The binder covered a largely nonpolar surface of ribonuclease M5 from Mycoplasmoides, formed by a helix near the C-terminal end of the sequence and the loop at its N-terminus, with charged residues around the rim. The binder was a helical miniprotein of 75 residues. All structures and outcomes described here were computed, and none was measured.

Target sequence: MKLKIKLDCVFVVEGKTDTNLLKTFFDVATIETNGSALTWRTLNLIKKVKAKRDVILLLDPDYQGQKIQKRILEQIPDCQVCHFSKKDLNPEKTKTGIAEVDIIKLKTKIIDFLANQKMSKNNSQEISWNQYLDLNLTTKLKRQKVCDYFQIPYFNHKNLFKNLQLLSLSLAEIKQAINYE

Starting binder: QKEEEMTEEERLEVLDFILAMLYVLLRRRRRRDDDGEAAELQRFIQEMLRAAKNGDAEELRRLKRRFRRFRRRRR

Backbone model:
């Protein structure tokens, strides 16, 4: 496996295919919107993450992707947007979206976008995997309770760890959620 | 007159080089180091991206040499 450049920013994408594609280029985290309707818990997650990190919207250039982008920007107007157009899509593909974009064109657009960024937030507060394991969030009910406390989507074990890191939550803050009545 | 076309693999290799330049730029912006150097790095990236888009292998080689000299001069 080739070493990848670690990015401190977070990309908002439509789904897992987009996440997998970005991870072939970068060591980077994503938030997936997953579906035609942006849920309020996903929007709340984006809002909370935006408070601590640079968030970049990288959504499909089709009608649905642009509708999702508009909904996010209505609530979080200072999110950055990485634009690409249907011209960037591979003409041999029958679907539209980030996953159908020519790899060279997509990578070029992202590099150019990142190069023109003026400021990046620096956030070094992240729990370790061992600290997460020590929380004993071993059942779905326990993980659901934490997600409900922070008003974010439900995440399974590995994904919850990653999203708690994205939220830059301290161990003490997470323990508050565990002990909340 | 035929132009030499870059393969997809060659284009990806150039983009990987540009990614290394991007990494340096982002670290310098994060540390709030000399803004003049950051601006010059941004220009290198933009010139490299333009040359890669045009398939200009000679310009890419010249830019790589210029970048390496730029880094050595800082030391």
């Amino acid at each position: 496996m080739k070493l990848k450049i670690k990015l401190d920013c977070v990309f908002v994408v439509e789904g897992k295919t987009d996440t997998n594609l970005l991870k072939t280029f970068f060591d980077v985290a994503t938030i997936e919107t997953n579906g035609s309707a942006l849920t309020w818990r996903t929007l709340n997650l984006i809002k909370k993450v935006k408070a601590k990190r640079d968030v970049i919207l990288l959504l499909d250039p089709d009608y649905q992707g642009q509708k999702i982008q508009k909904r996010i920007l209505e609530q979080i107007p200072d999110c950055q947007v990485c634009h690409f157009s249907k011209k960037d899509l591979n003409p041999e593909k029958t679907k539209t979206g980030i996953a159908e974009v020519d790899i060279i064109k997509l990578k070029t657009k992202i590099i150019d976008f990142l190069a023109n960024q003026k400021m990046s937030k620096n956030n070094s507060q992240e729990i370790s995997w061992n600290q997460y394991l020590d929380l004993n969030l071993t059942t779905k009910l326990k993980r659901q309770k934490v997600c409900d406390y922070f008003q974010i989507p439900y995440f399974n074990h590995k994904n919850l760890f990653k999203n708690l890191q994205l939220l830059s939550l301290s161990l003490a803050e997470i323990k508050q959620a565990i002990n909340y009545e | 007159q035929k132009e030499e076309e870059m393969t997809e693999e060659e284009r990806l290799e150039v983009l990987d080089f540009i990614l290394a330049m991007l990494y340096v730029l982002l670290r310098r912006r994060r540390r709030r180091d000399d803004d003049g150097e950051a601006a010059e790095l941004q220009r290198f990236i933009q010139e490299m991206l333009r040359a890669a888009k045009n398939g200009d292998a000679e310009e890419l080689r010249r830019l790589k040499r210029r970048f390496r000299r730029f880094r050595r001069r800082r030391r």

At the start, the binder's first helix laid leucines against target I5, F26, I104, I111, L114 and A115, while its second helix met target T108, I111, D112, A115 and N116. Each trial altered the baseline, meaning the best design up to that point.

## Trial 1

The changes E8I, L19M and K53E improved predicted affinity for the target. Binder E8 had only grazed target I104, whereas I8 packed against target E100, removing an acid from the vicinity of another acid. Binder M19 kept the leucine's contacts with target I5, F26 and I111 and also reached K107, plausibly because methionine is longer and more flexible. Position 53 made no lasting contact in either form. No single change could be credited, and all three entered the baseline.

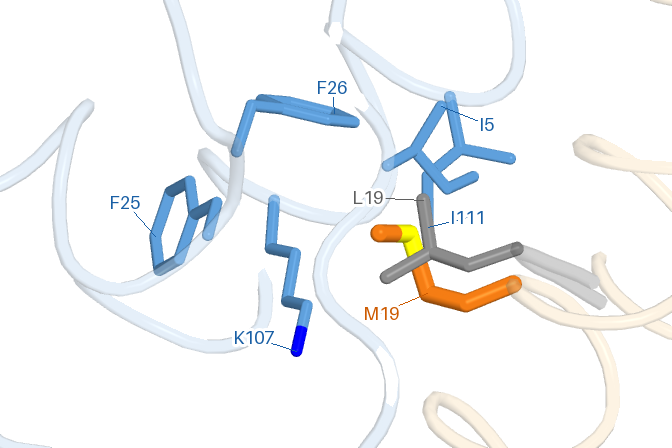
L19M beside target I5, F25, F26, K107 and I111, with the old side chain gray, the new one orange and target residues blue. Here and below, any dashes link polar atoms that lie close in one sampled model; the text goes by what most predictions agree on, which may be fewer bonds.

## Trial 2

The computed effect of Y23R, V24A and A52L on affinity was beneficial. Binder Y23 had rested against target L3 and I5. Arginine retained the I5 contact and hydrogen-bonded to the L3 backbone, suggesting that a long chain with a polar tip suited this loop. Position 24 stayed clear of the target, L52 brushed target T108, and binder I18 gained a contact with target I111. All three changes were carried forward.

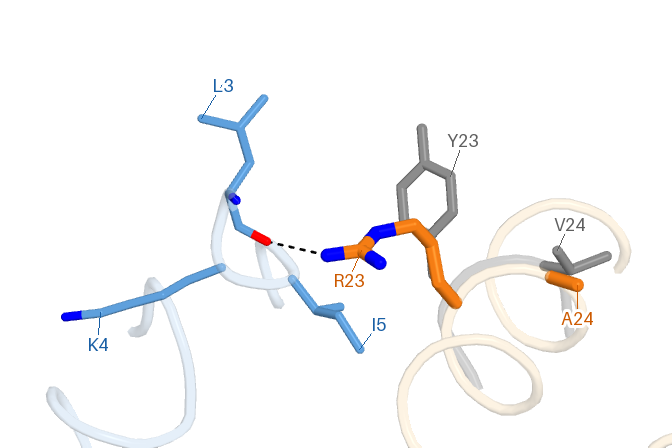
Y23R and V24A, shown with target L3, K4 and I5.

## Trial 3

For L12Q, R29W and I45V, the binding prediction was strongly unfavorable. Binder R29 had hydrogen-bonded to the backbone of target L114, A115 and Q117, at the end of the helix, where exposed carbonyls typically welcome donors. Tryptophan packed against target A115, Q117 and K118 but made none of those bonds. Q12 loosened the leucine's contact with target I104, while V45 still met target A115. The lost hydrogen bonds and looser packing may both have contributed, and the baseline stood.

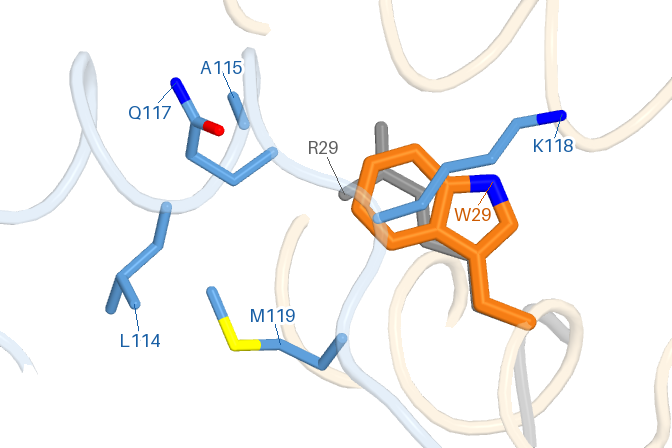
R29W, shown with target L114, A115, Q117, K118 and M119.

## Trial 4

The L12I, M19I and R23V variant was predicted to bind far more weakly than the baseline. Binder I19 retained only target I111, giving up I5, F26 and K107. V23 lost the bond to the target L3 backbone, and I12 only skimmed target E100 and I104. All three replacements branch close to the backbone, which probably limited their reach. None was kept.

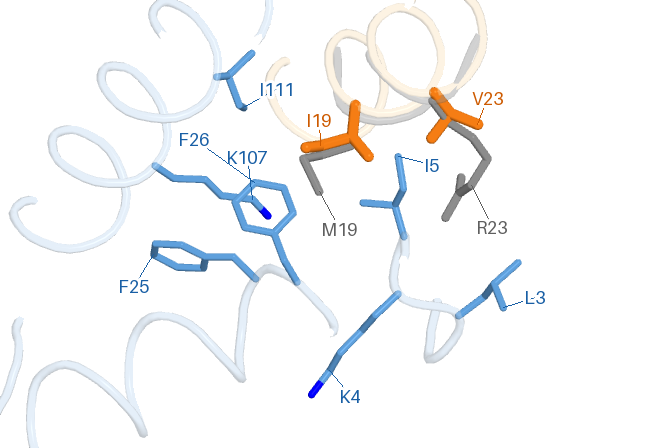
M19I and R23V, shown with target L3, K4, I5, F25, F26, K107 and I111.

## Trial 5

A39E, Q42R and R66E left predicted affinity about as it was. Binder R42, like the glutamine, packed against target A115 and hydrogen-bonded to N116, consistent with both having a long stem and a polar end. Positions 39 and 66 lay outside the interface. A new hydrogen bond from binder Q46 to target D112 brought no evident gain, and the baseline was retained.

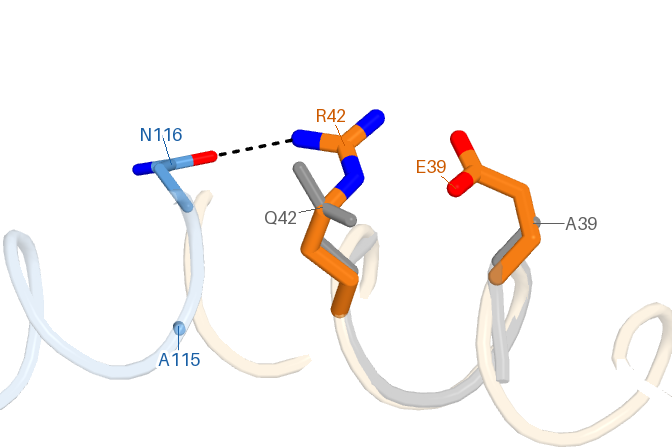
Q42R and A39E, shown with target A115 and N116.

## Trial 6

The modelled effect of L26Y, I45V and Q46N was highly detrimental. Binder L26 had lightly touched target I5, L7 and L114, whereas tyrosine packed against L7, L114 and M119 and bonded to the L114 backbone. V45 and N46 preserved their contacts with target A115 and N116, respectively. However, binder R11, I18 and L49 lost contacts with target I104, I111 and T108. The larger ring or the two shortened side chains may have shifted the binder, and the changes were dropped.

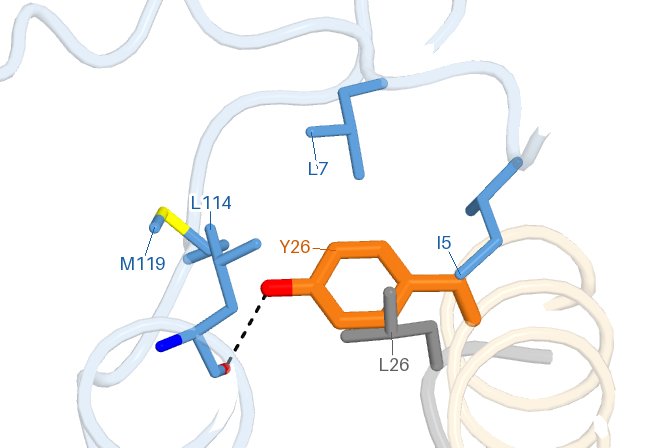
L26Y, shown with target I5, L7, L114 and M119.

## Trial 7

For I8D, Q42R and E53R, the binding prediction was roughly neutral. Binder I8 had packed against target G97, E100 and V101. Aspartate instead touched target I104 and placed a like charge near E100. R42 kept target A115 but lacked the N116 bond this time, and position 53 remained out of contact. New contacts from binder L12, L15 and R29 may have compensated, or position 8 may have mattered little. The baseline was unchanged.

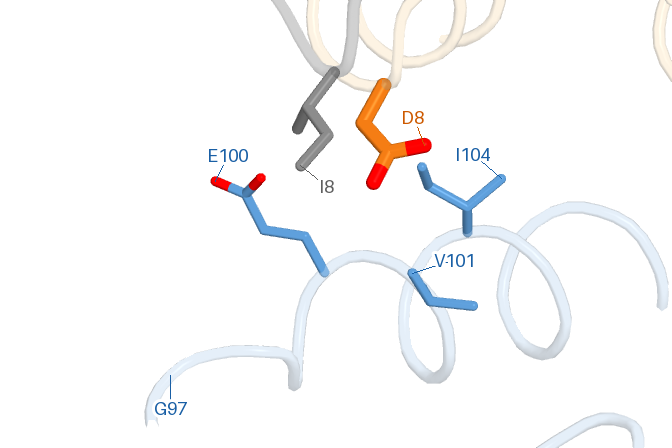
I8D, shown with target G97, E100, V101 and I104.

## Trial 8

In the L22V, R23M and Q42D variant, computed binding was much weaker than in the baseline. Binder L22 had spanned target I5, F26, I111, L114 and A115, but valine reached only the last two, probably leaving the central patch underfilled. M23 touched target I5 without bonding to the L3 backbone, and the short D42 lost both target A115 and N116. The variant was discarded.

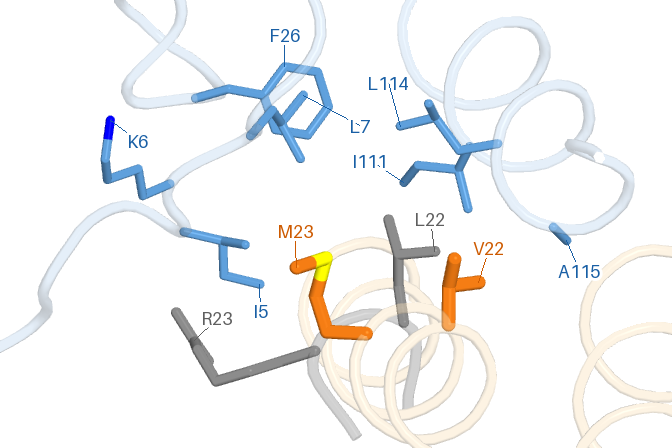
L22V and R23M, shown with target I5, K6, L7, F26, I111, L114 and A115.

## Trial 9

L22F, R23W and R29L sharply weakened predicted affinity. No reliable bound arrangement emerged, so explanations rested on the earlier contacts. Phenylalanine may have crowded the site that binder L22 filled, and both arginines that had bonded to the target backbone were gone. The baseline stood.

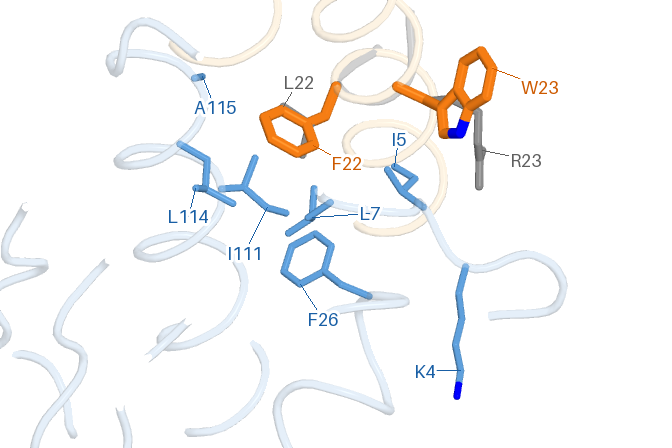
L22F and R23W, shown with target K4, I5, L7, F26, I111, L114 and A115.

## Trial 10

The expected effect of L22Q, L25V and L26Y on affinity was severely detrimental. The binder could not be placed with confidence. Glutamine would have put a polar amide into the nonpolar site of binder L22, and valine shortened a side chain that had met target A115. Y26 again enlarged a lightly contacting residue. None of these changes was adopted.

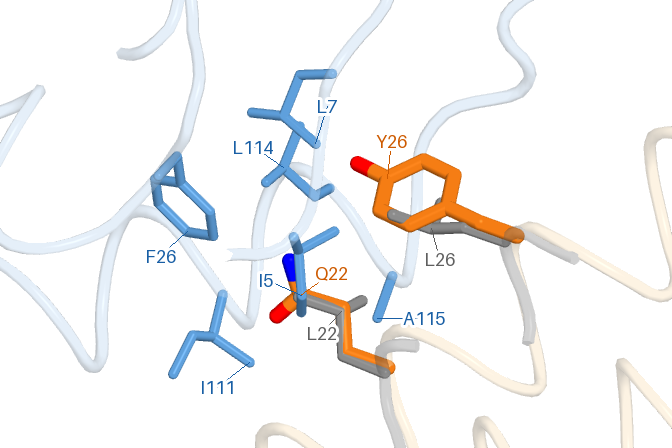
L22Q and L26Y laid onto the baseline's pose, with target I5, L7, F26, I111, L114 and A115.

## Trial 11

For D16W, R23W and Q42S, the computed verdict on binding was very unfavorable. The model gave no dependable complex. Tryptophan could not reproduce the salt bridge from binder D16 to target K2, W23 removed the arginine that had bonded to target L3, and S42 was probably too short to reach target N116. The baseline was retained.

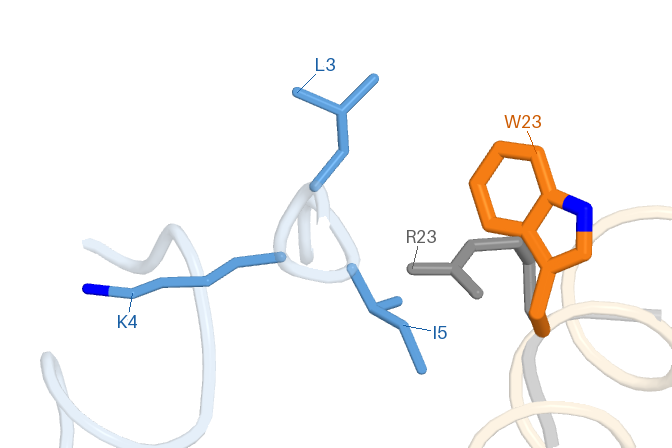
R23W laid onto the baseline's pose, with target L3, K4 and I5.

## Trial 12

The D16E, L26P and L49R variant was expected to bind far less tightly than the baseline. Its position on the target was uncertain. E16 preserved the charge that had paired with target K2, but proline at 26 probably disrupted the binder's first helix. Arginine also replaced the leucine that had packed against target T108 and D112. The changes were not kept.

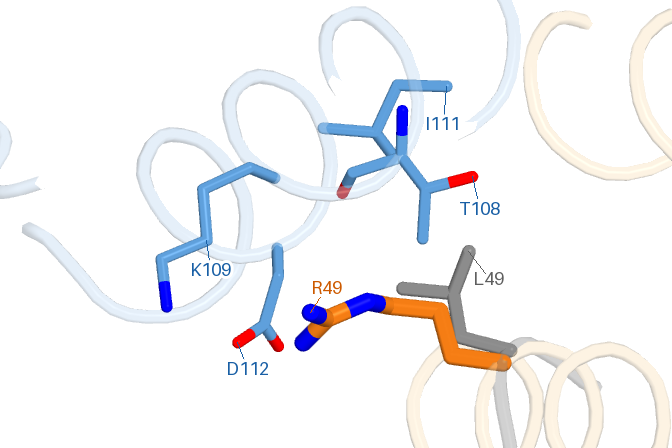
L49R laid onto the baseline's pose, with target T108, K109, I111 and D112.

## Trial 13

E10D, L41A and Q42R greatly reduced predicted affinity. Binder R42 kept target A115 and lost the N116 bond, but it had done the same in trial 7 without an overall penalty. Positions 10 and 41 had no lasting target contact before or after, so the contacts did not explain the result. L41A or E10D may have destabilized the binder itself. The baseline stood.

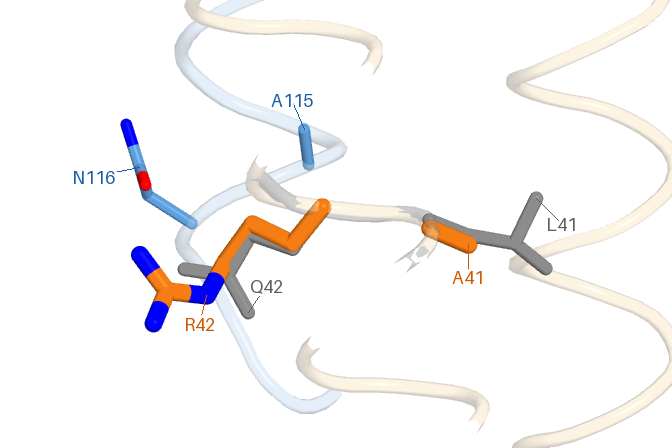
Q42R and L41A, shown with target A115 and N116.

## Trial 14

The predicted effect of R23I, Q42F and L49Y was strongly detrimental. No trustworthy binding mode was found. The side chains of binder I23 and F42 could not supply the earlier hydrogen bonds to target L3 and N116, and Y49 may have been too bulky beside target T108 and D112. The variant was set aside.

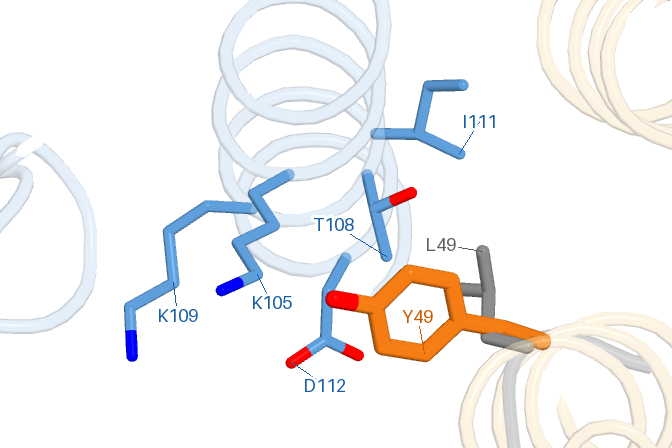
L49Y laid onto the baseline's pose, with target K105, T108, K109, I111 and D112.

## Trial 15

For M19F, L25I and R29M, the binding forecast was markedly unfavorable. The complex was again poorly defined. A rigid ring may not have fitted where binder M19 lay among target I5, F26, K107 and I111. I25 altered the shape facing target A115, and M29 lacked arginine's donors for the target backbone. The baseline was unchanged.

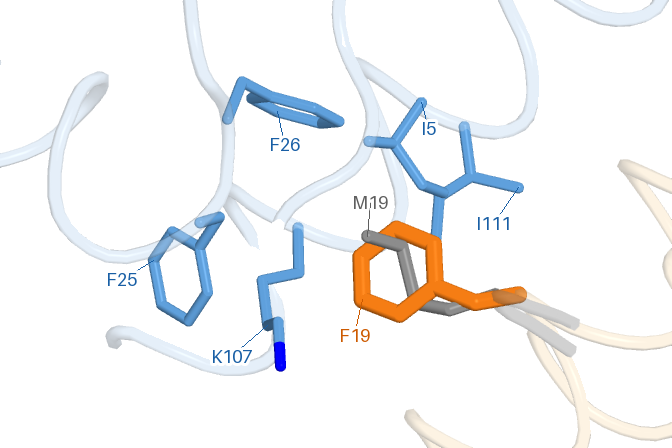
M19F, shown with target I5, F25, F26, K107 and I111.

## The final design

The best design was that of trial 2, carrying E8I, L19M, Y23R, V24A, A52L and K53E. Its interface was modelled with confidence, and it was predicted to bind far better than the starting design.

Final binder: QKEEEMTIEERLEVLDFIMAMLRALLRRRRRRDDDGEAAELQRFIQEMLRALENGDAEELRRLKRRFRRFRRRRR

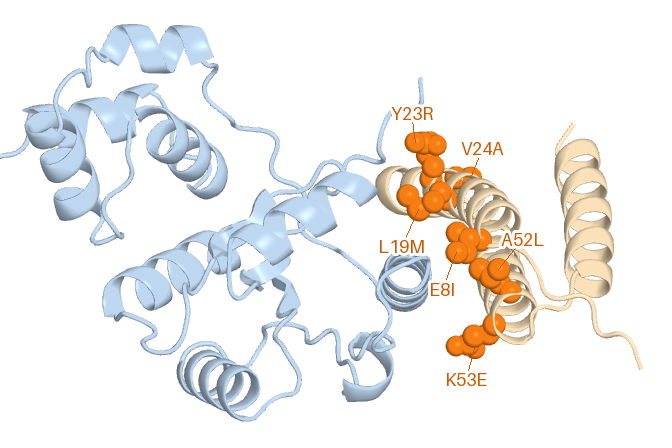
The final complex, with the target pale blue, the binder pale orange and side chains that differ from the start as orange spheres.

## What the target favored

Because changes came in groups, these preferences are inferences. The predictions favored a nonpolar center of moderate size, with binder M19 and L22 covering target I5, F26, I111 and L114. Around it, binder L12 and L15 lay on target I104, L25 and I45 on A115, and L49 on T108 and D112.

At the rim, the predictions favored binder R23 and R29 as donors to the target backbone, and acidic D16 and basic R30 opposite target K2 and D8, respectively. Binder position 42 accepted glutamine or arginine near target N116, while positions 8 and 53 appeared permissive.

The predictions disfavored variants with beta-branched or aromatic residues at binder positions 19 and 22, a polar residue at 22, or the loss of R23 or R29. They also disfavored those with tyrosine or proline at 26, valine at 45, or larger residues at 49. Even trimming binder side chains outside the interface was not reliably harmless.